The target is a MoaF-like domain-containing protein from Comamonas.

Target sequence: MHYTGALLGREAVIQFPESTAQVRYSVRGDLHWCVTDKNGNVTQGNERLSYLQLSDTLHFLNWIEKTGFTVSQVIDTENGTVKAFWSYADEFSERGHRASMFVDGTFHFV

Starting nanobody, numbered sequentially along the chain: QWQLVESGGGLVQAGGSLRLSCTASGFTFSNFSMGWYRQTAGNEREWVAFISTGGSTKYADSVKGRFTISRDNAKNTVYLQMNSLKPEDTAVYYCATGRLSSESISGLRGYWGQGTPVTVSS

A model of the two together, with the target as the first chain:
């Protein structure tokens, strides 16, 4: 795992279509996230990142959450955008009992 | 608030047809897979049909070839066309979003409707 990159040690807000996430990237390469949904419910978690900085402005982050929710995302710090692939359990899926969605969001440092 | 409302249930004779509708509001419908489930008194809910965000479908063996799930993202609606109905299809039918954990960075939750009863007489 590479820990080299501009995100480590920083905090940010990511706006998703259905929620807002506050994120903190530790210098050790861990992610703390805190989400408020549209109903005001707050949840949080801590994850071990697989992180590779692709360019001065593009950051590729990947993790598997305690629940098995899996994220691959690219953050563009120049344009303030997030592109994410979310994979999660779905007992009815013929794709290994997984479903997924592709999600756009916005990103800004705090 | 997030809401799913089923309609189209009723009484029908065996061999007949019904079309159920489920209309969503309060969330981005096109981002969710959808399913139909049914429940008889004293039993657990039984999965019936599934449709992905991309339109791929799957059916329980008991309904395959008789039921068709479809969606219209412009109307925030998922449908269940039920043909060749049998008395054992009698149940309360529910629509639901695909299940997502509330303990994820997504912040998304699964939702269920209140149900629409279907009775198939012999």
């Amino acid at each position: 795992m590479h820990y080299t990159g501009a995100l480590l040690g920083r905090e940010a807000v990511i706006q998703f279509p259905e929620s807002t996430a506050q994120v903190r990237y530790s210098v050790r390469g861990d992610l703390h996230w805190c989400v408020t949904d549209k109903n005001g419910n707050v949840t949080q978690g801590n994850e071990r990142l697989s992180y590779l900085q692709l360019s001065d402005t593009l950051h590729f982050l990947n993790w598997i959450e305690k629940t098995g929710f899996t994220v691959s995302q690219v953050i563009d710090t120049e344009n303030g955008t997030v592109k994410a692939f979310w994979s999660y359990a779905d007992e009815f899926s013929e794709r290994g009992h997984r479903a997924s969605m592709f999600v756009d969001g916005t990103f800004h440092f705090v | 608030q997030w809401q799913l409302v089923e309609s189209g249930g009723g009484l029908v004779q065996a061999g007949g047809s019904l079309r159920l509708s489920c209309t969503a509001s309060g969330f981005t419908f096109s981002n969710f897979s959808m399913g139909w489930y049914r429940q008889t008194a004293g039993n657990e809910r039984e999965w019936v049909a599934f449709i992905s965000t991309g339109g791929s479908t799957k059916y329980a063996d008991s309904v395959k070839g008789r039921f068709t799930i479809s969606r219209d993202n412009a109307k925030n609606t998922v449908y269940l066309q039920m043909n060749s109905l049998k008395p054992e299809d009698t149940a309360v039918y529910y629509c639901a979003t695909g299940r997502l954990s509330s303990e994820s960075i997504s912040g998304l939750r699964g939702y269920w409707g209140q149900g629409t009863p279907v009775t198939v007489s012999s």

All structures and binding effects here are computed estimates that await experimental confirmation.

## Step 1: Positions 58 and 106

With p.Lys58Tyr and p.Ser106Asn applied, predicted binding to the target is reduced. In the starting binder, Lys58 in CDR2 grazes target Phe92, while Ser106 in CDR3 forms a backbone hydrogen bond with target Ser19 and rests against Phe69 and Trp86. The variant cannot be placed reliably, and the two effects cannot be separated. The starting design remains the parent, the best design so far.

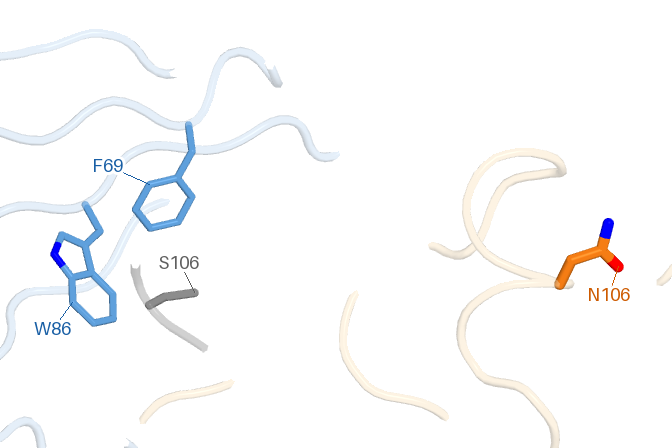
Close-up of p.Ser106Asn overlaid on the parent's pose, with the old side chain gray, the new one orange, and target Phe69 and Trp86 blue. These views use one predicted model apiece and draw its polar contacts as dashes; the text goes by what most predictions agree on, which may be fewer bonds.

## Step 2: Position 50

There is reason to expect that p.Phe50Leu makes binding neither stronger nor weaker. Both side chains at this CDR2 position lie against target Phe92, suggesting that a hydrophobic group suffices without an aromatic ring. The parent is kept.

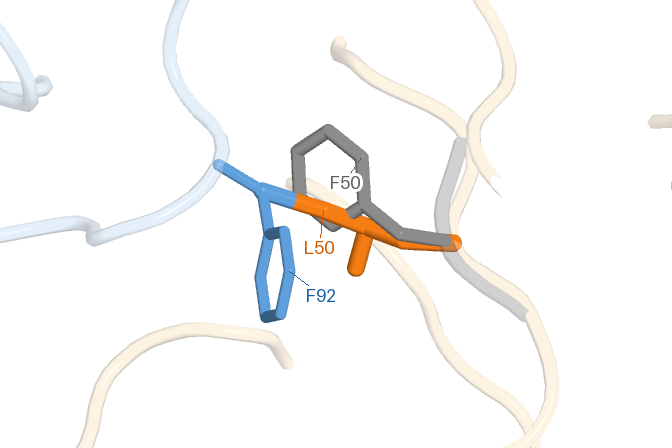
Target Phe92 and p.Phe50Leu, with the parent overlaid on the variant's pose.

## Step 3: Positions 50, 58, 98 and 99

In the variant combining p.Phe50Leu, p.Lys58Phe, p.Gly98Arg and p.Arg99Pro, the binder's modelled hold on the target is stronger. Leu50 preserves the contact with target Phe92, Phe58 settles against the ring that lysine only grazed, and Arg98 in CDR3 joins them where glycine had no stable contact. Pro99 meets target Tyr88, replacing arginine's faint touch on Ala89.

Fuller packing around these aromatic residues may outweigh two lost contacts, binder Leu100 with target Tyr88 and binder Leu108 with target Glu18. No single substitution can take the credit, and all four enter the new parent.

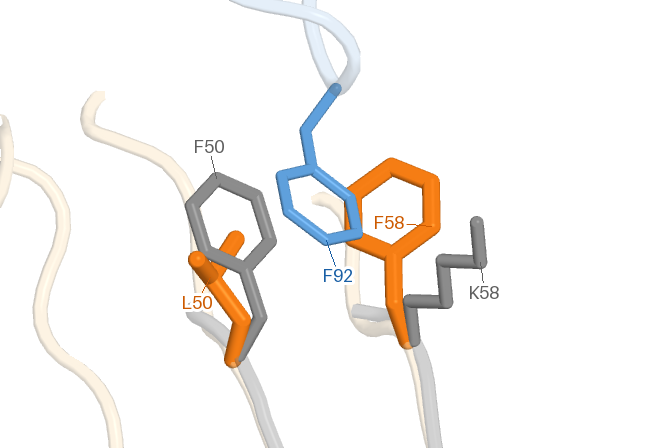
Target Phe92 with p.Phe50Leu and p.Lys58Phe, the earlier binder overlaid on the new pose.

## Step 4: Position 106

With p.Ser106Arg in place, the target is predicted to be engaged far worse than by the parent. No dependable pose emerges. Serine fits against target Phe69 and Trp86, where a long, charged arginine probably finds too little room. Ser106 stays.

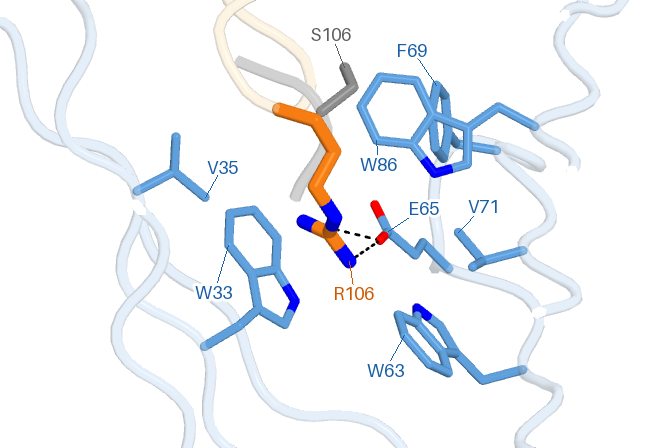
The p.Ser106Arg site, with target residues including Trp63, Phe69 and Trp86.

## Step 5: Position 104

With p.Ser104Asp applied, computed binding is greatly reduced. Ser104 in CDR3 lies against target Phe69, whereas the variant's placement is uncertain. A carboxylate is costly to strip of water, and an aromatic neighbor likely offers little compensation. The substitution is dropped.

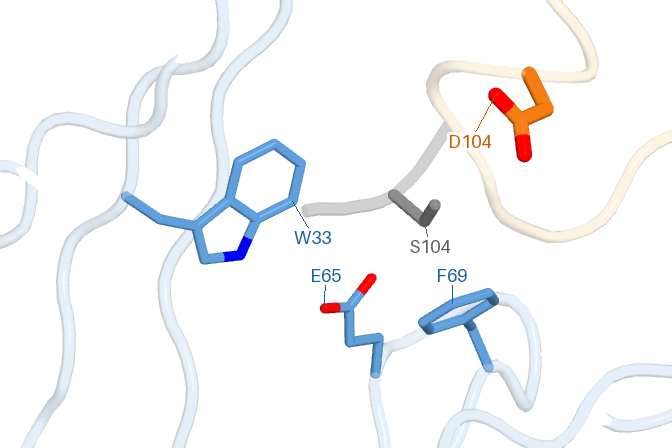
Target Trp33, Glu65 and Phe69, with p.Ser104Asp overlaid on the parent's pose.

## Step 6: Position 106

There is reason to expect that p.Ser106Asp makes binding much weaker. Serine's contacts with target Ser19, Phe69 and Trp86 give way to an unresolved pose. Aspartate is far shorter than arginine, so even a compact charged group seems to suit this aromatic site poorly. The parent stands.

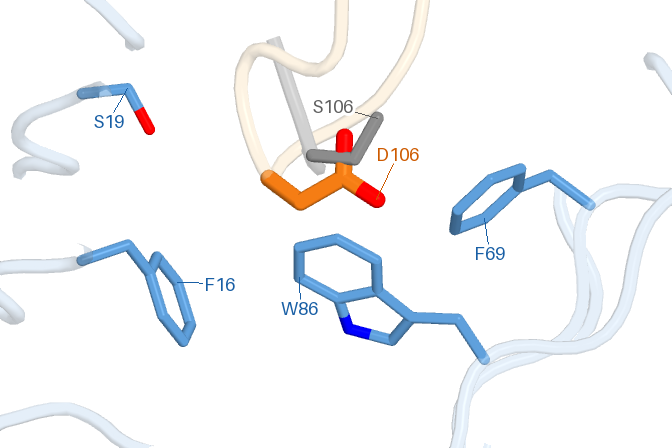
The p.Ser106Asp site with target Phe16, Ser19, Phe69 and Trp86.

## Step 7: Positions 105 and 107

In the p.Ile105Arg and p.Gly107Gln variant, the predicted hold on the target is much weaker. In the parent's CDR3, Ile105 nestles among target Ala21, Trp33, Trp63 and Glu65, with a backbone hydrogen bond to Glu65, while Gly107 brushes target Ser19 and Val35. The variant has no reliable pose. Either charge in a largely hydrophobic site or added bulk at 107 could be responsible, and neither substitution is kept.

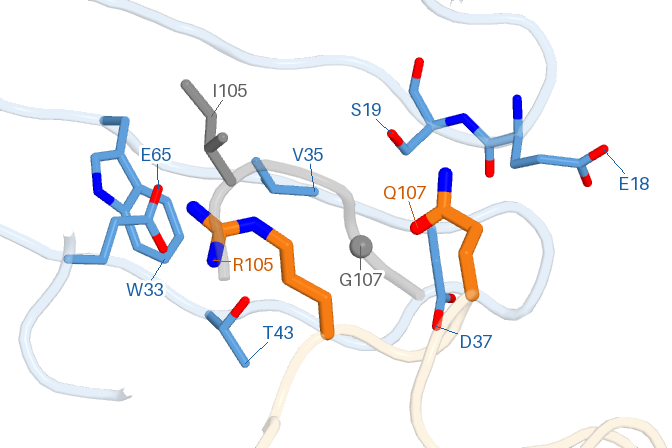
Overlay of p.Ile105Arg and p.Gly107Gln on the parent's pose, with target residues including Ser19, Trp33, Val35 and Glu65.

## Step 8: Position 106

With p.Ser106His in place, modelled engagement is far poorer than the parent's. The binder cannot be positioned with confidence. Histidine is mostly uncharged, which suggests that size also matters beside target Phe69 and Trp86. Serine is retained.

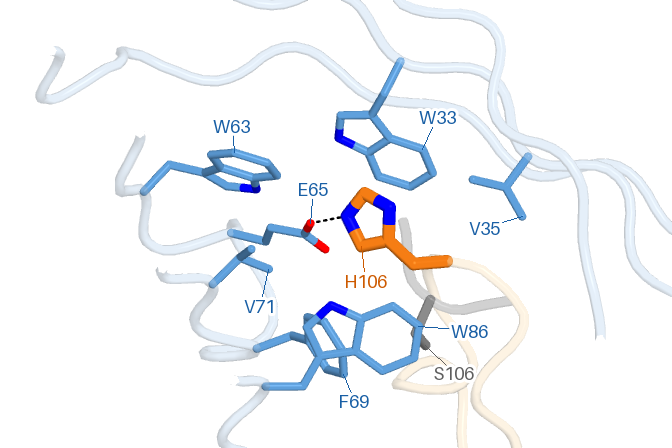
The p.Ser106His site, with target residues including Trp33, Phe69 and Trp86.

## Step 9: Position 58

With p.Phe58Asp applied, binding is predicted to be reduced. The parent's Phe58 meets target Phe92 ring against ring. Although the variant's pose is uncertain, a short, charged side chain presumably cannot replace that nonpolar surface. Phe58 stays.

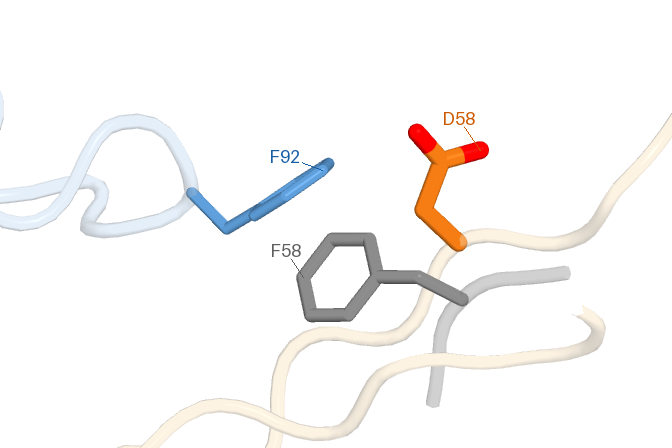
The p.Phe58Asp site with target Phe92.

## Step 10: Positions 31 and 102

There is reason to expect that p.Asn31Ser with p.Ser102Trp makes binding much weaker. In the parent, Asn31 in CDR1 contacts target Met101, and Ser102 in CDR3 just reaches target Phe69. The variant yields no trustworthy pose. Tryptophan may be too bulky here, but this step does not isolate it, and both substitutions are discarded.

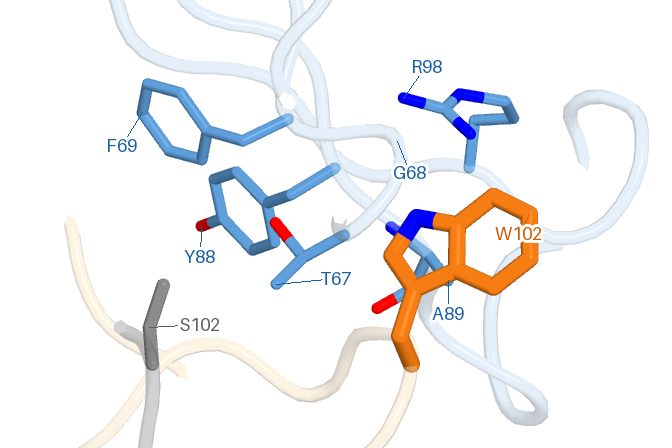
Overlay of p.Ser102Trp on the parent's pose, with target residues including Thr67, Phe69 and Tyr88.

## Step 11: Positions 31, 99, 106 and 111

In the variant carrying p.Asn31Asp, p.Pro99Glu, p.Ser106Leu and p.Tyr111Phe, the computed hold is weaker. Acidic groups replace the residues lying against target Met101 and Tyr88, position 106 grows, and Tyr111 in CDR3, which hydrogen-bonds to target Glu18, loses its hydroxyl. Any of these could contribute, and there is no settled pose to distinguish them. The parent is unchanged.

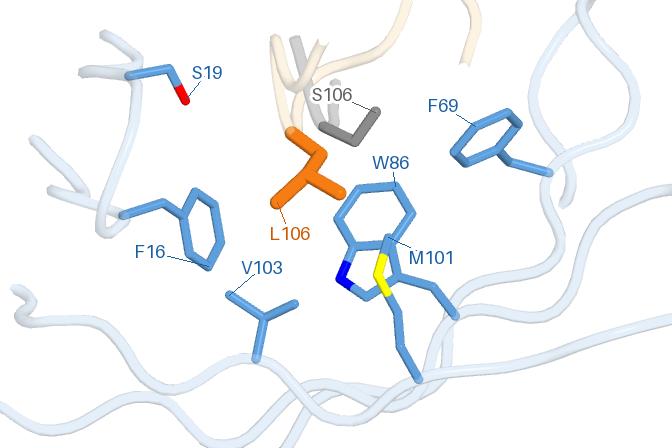
The p.Ser106Leu site, with target residues including Ser19, Phe69 and Trp86.

## Step 12: Positions 101 and 102

With p.Ser101Lys and p.Ser102Ile in place, the target is predicted to be engaged better than by the parent. Ile102 lies against target Phe69 and Tyr88, where serine only skimmed Phe69, and binder Glu103 gains a backbone hydrogen bond to target Thr67. A branched hydrophobic side chain plausibly suits these rings. Binder position 101 has no stable contact before or after, though an indirect contribution is possible. Both CDR3 substitutions are carried forward.

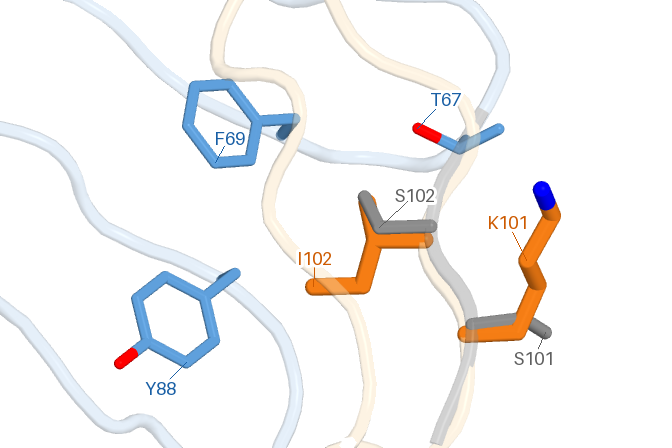
The p.Ser102Ile and p.Ser101Lys sites with target Thr67, Phe69 and Tyr88.

## Step 13: Positions 52, 98, 104 and 108

With p.Ser52Glu, p.Arg98Phe, p.Ser104Arg and p.Leu108Asn applied, predicted binding falls sharply. In the parent, Ser52 in CDR2 has no consistent partner, but Arg98 meets target Phe92, Ser104 meets target Phe69, and Leu108 covers target Trp86 and Met101. The variant cannot be placed reliably. Crowding at 104 and lost hydrophobic surface at 108 are possible causes, and all four substitutions are dropped.

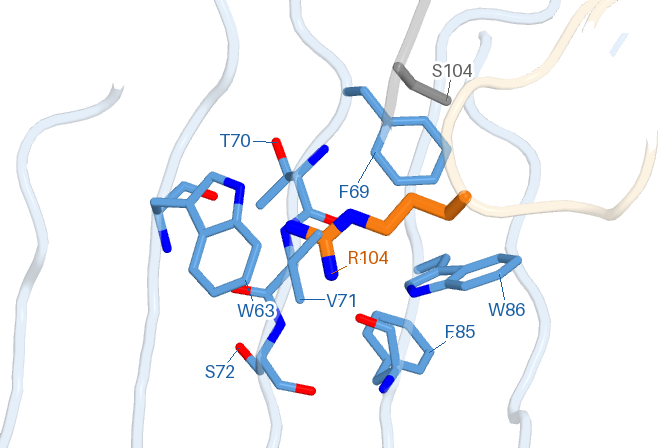
Overlay of p.Ser104Arg on the parent's pose, with target residues including Trp63, Phe69 and Trp86.

## Step 14: Position 31

There is reason to expect that p.Asn31Ser alone leaves binding about the same. Asn31 has no persistent contact in this parent, and serine reaches target Met101 without evident benefit. This points toward Trp102 as the difficulty in step 10, although the parent differed there. Asn31 is retained.

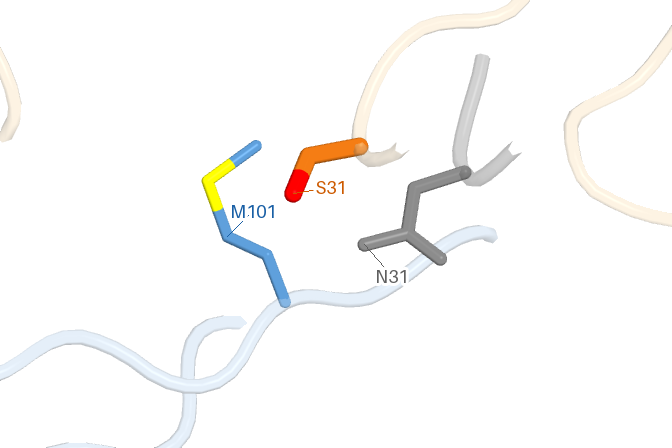
The p.Asn31Ser site with target Met101.

## Step 15: Positions 52, 54, 102 and 104

In the variant with p.Ser52Arg, p.Gly54Leu, p.Ile102Val and p.Ser104Tyr, the modelled hold is far weaker. The parent's Ser52 and Gly54 in CDR2 lack stable contacts, while Ile102 and Ser104 share target Phe69. With no dependable pose the cause stays open, though the result fits a preference for a small residue at 104. None of the four is kept.

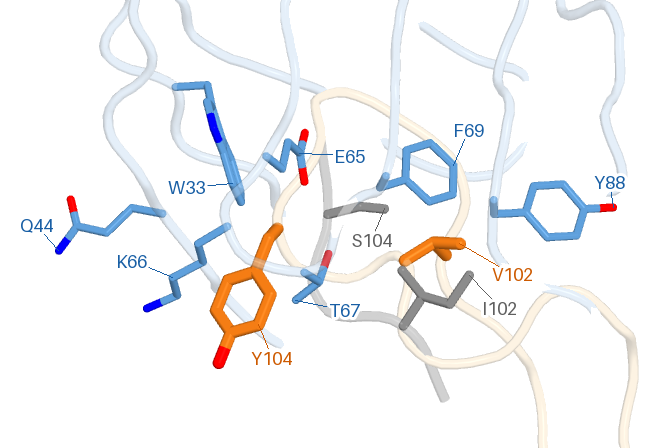
The p.Ser104Tyr and p.Ile102Val sites, with target residues including Glu65, Phe69 and Tyr88.

## Step 16: Position 104

With p.Ser104Leu in place, computed engagement is far worse than the parent's. Leucine might seem a natural partner for target Phe69, yet serine's contact gives way to an uncertain pose. Since acidic, basic, aromatic and aliphatic replacements all appear in poorer variants, limited space is a likely explanation. Ser104 stays.

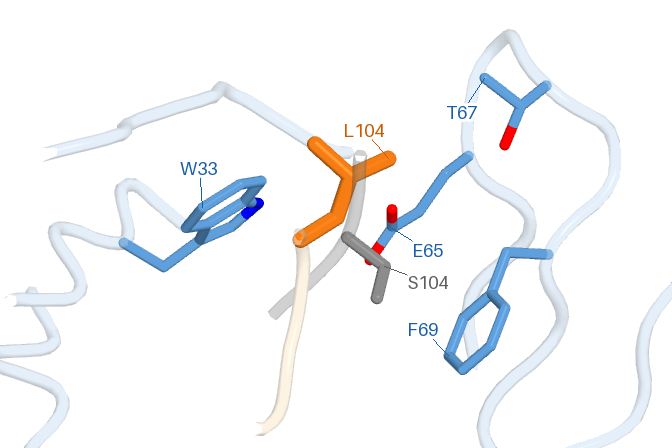
The p.Ser104Leu site with target Trp33, Glu65, Thr67 and Phe69.

## Step 17: Position 53

With p.Thr53His applied, binding is expected to be maintained. Neither residue at this CDR2 position makes lasting contact with the target, which may explain the tolerance. The parent is kept.

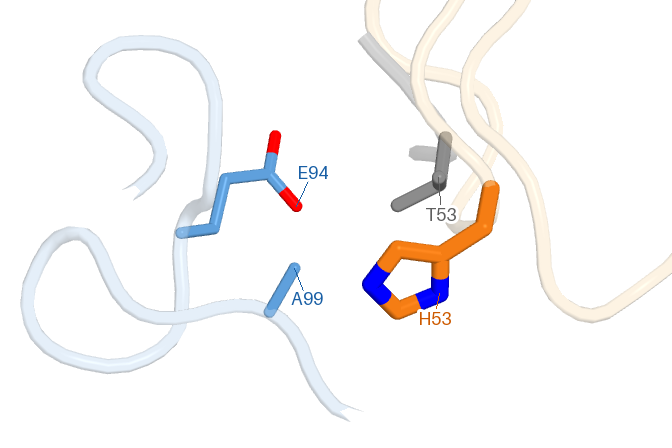
The p.Thr53His site with target Glu94 and Ala99.

## Step 18: Position 29

There is reason to expect that p.Phe29Ile makes binding much stronger. Neither side chain at this CDR1 position contacts the target consistently, so direct contacts do not explain the gain. Elsewhere, binder Trp2 gains contact with target Pro17, and binder Asn31 forms a backbone hydrogen bond with target Tyr88 and rests on Met101, while binder Ile102 loses Tyr88. Isoleucine may alter how CDR1 sits. This variant becomes the parent.

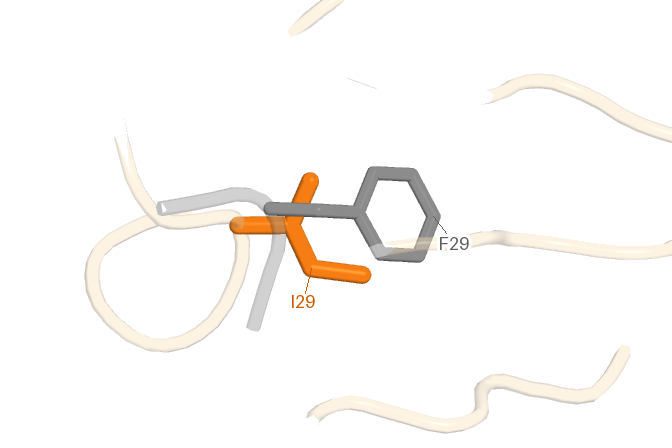
The p.Phe29Ile site, with no target residue near enough to be drawn.

## Step 19: Position 54

In the p.Gly54Asn variant, the predicted hold is much weaker. In this parent, Gly54 forms a backbone hydrogen bond with target Glu94, whereas asparagine only brushes Glu94 and Arg95. Binder Ser52 also loses its hydrogen bond to Glu94, and backbone bonds disappear between binder Ser56 and Glu94 and between binder Ile105 and target Ser19. Glycine probably lets CDR2 turn closely around the glutamate, and it is retained.

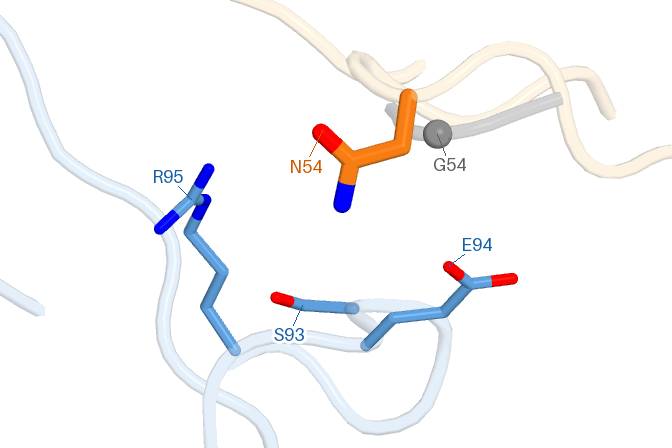
The p.Gly54Asn site with target Ser93, Glu94 and Arg95.

## What the predictions favor

The best design comes from step 18 and is predicted to bind far better than the start. It carries p.Phe29Ile, p.Phe50Leu, p.Lys58Phe, p.Gly98Arg, p.Arg99Pro, p.Ser101Lys and p.Ser102Ile.

Final sequence: QWQLVESGGGLVQAGGSLRLSCTASGFTISNFSMGWYRQTAGNEREWVALISTGGSTFYADSVKGRFTISRDNAKNTVYLQMNSLKPEDTAVYYCATRPLKIESISGLRGYWGQGTPVTVSS

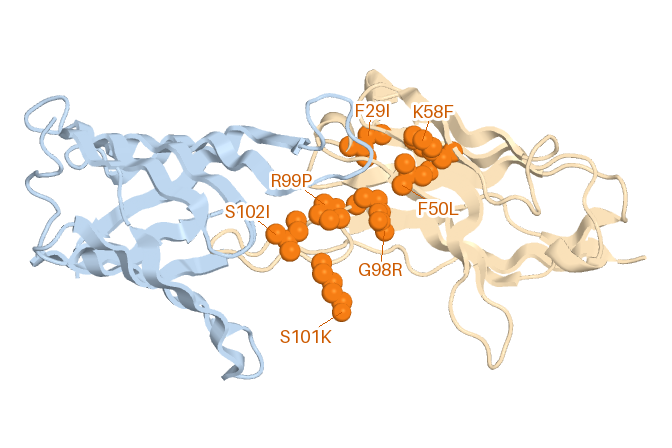
The final complex, with the target pale blue, the binder pale orange and side chains that differ from the start as orange spheres.

The predictions favor a CDR3 closely fitted to the target's aromatic surface: small serines at 104 and 106 against target Phe69, with hydrophobic Ile102, Ile105 and Leu108 around them. Binder Pro99 meets target Tyr88, and target Phe92 is suited by nonpolar partners at binder positions 50 and 58. Polar contacts serve the acidic residues. Binder Arg98 and Arg109 form salt bridges with target Glu91 and Glu18, respectively, while binder Ser52, Gly54 and Ser56 hydrogen-bond to target Glu94. Isoleucine is preferred to phenylalanine at binder position 29, apparently through an indirect effect.

In the binder, the predictions disfavor bulk or charge at 104 and 106, aspartate at 58 and asparagine in place of Gly54. Tryptophan at 102 and arginine at 105 also warrant caution, although each appears only alongside another substitution.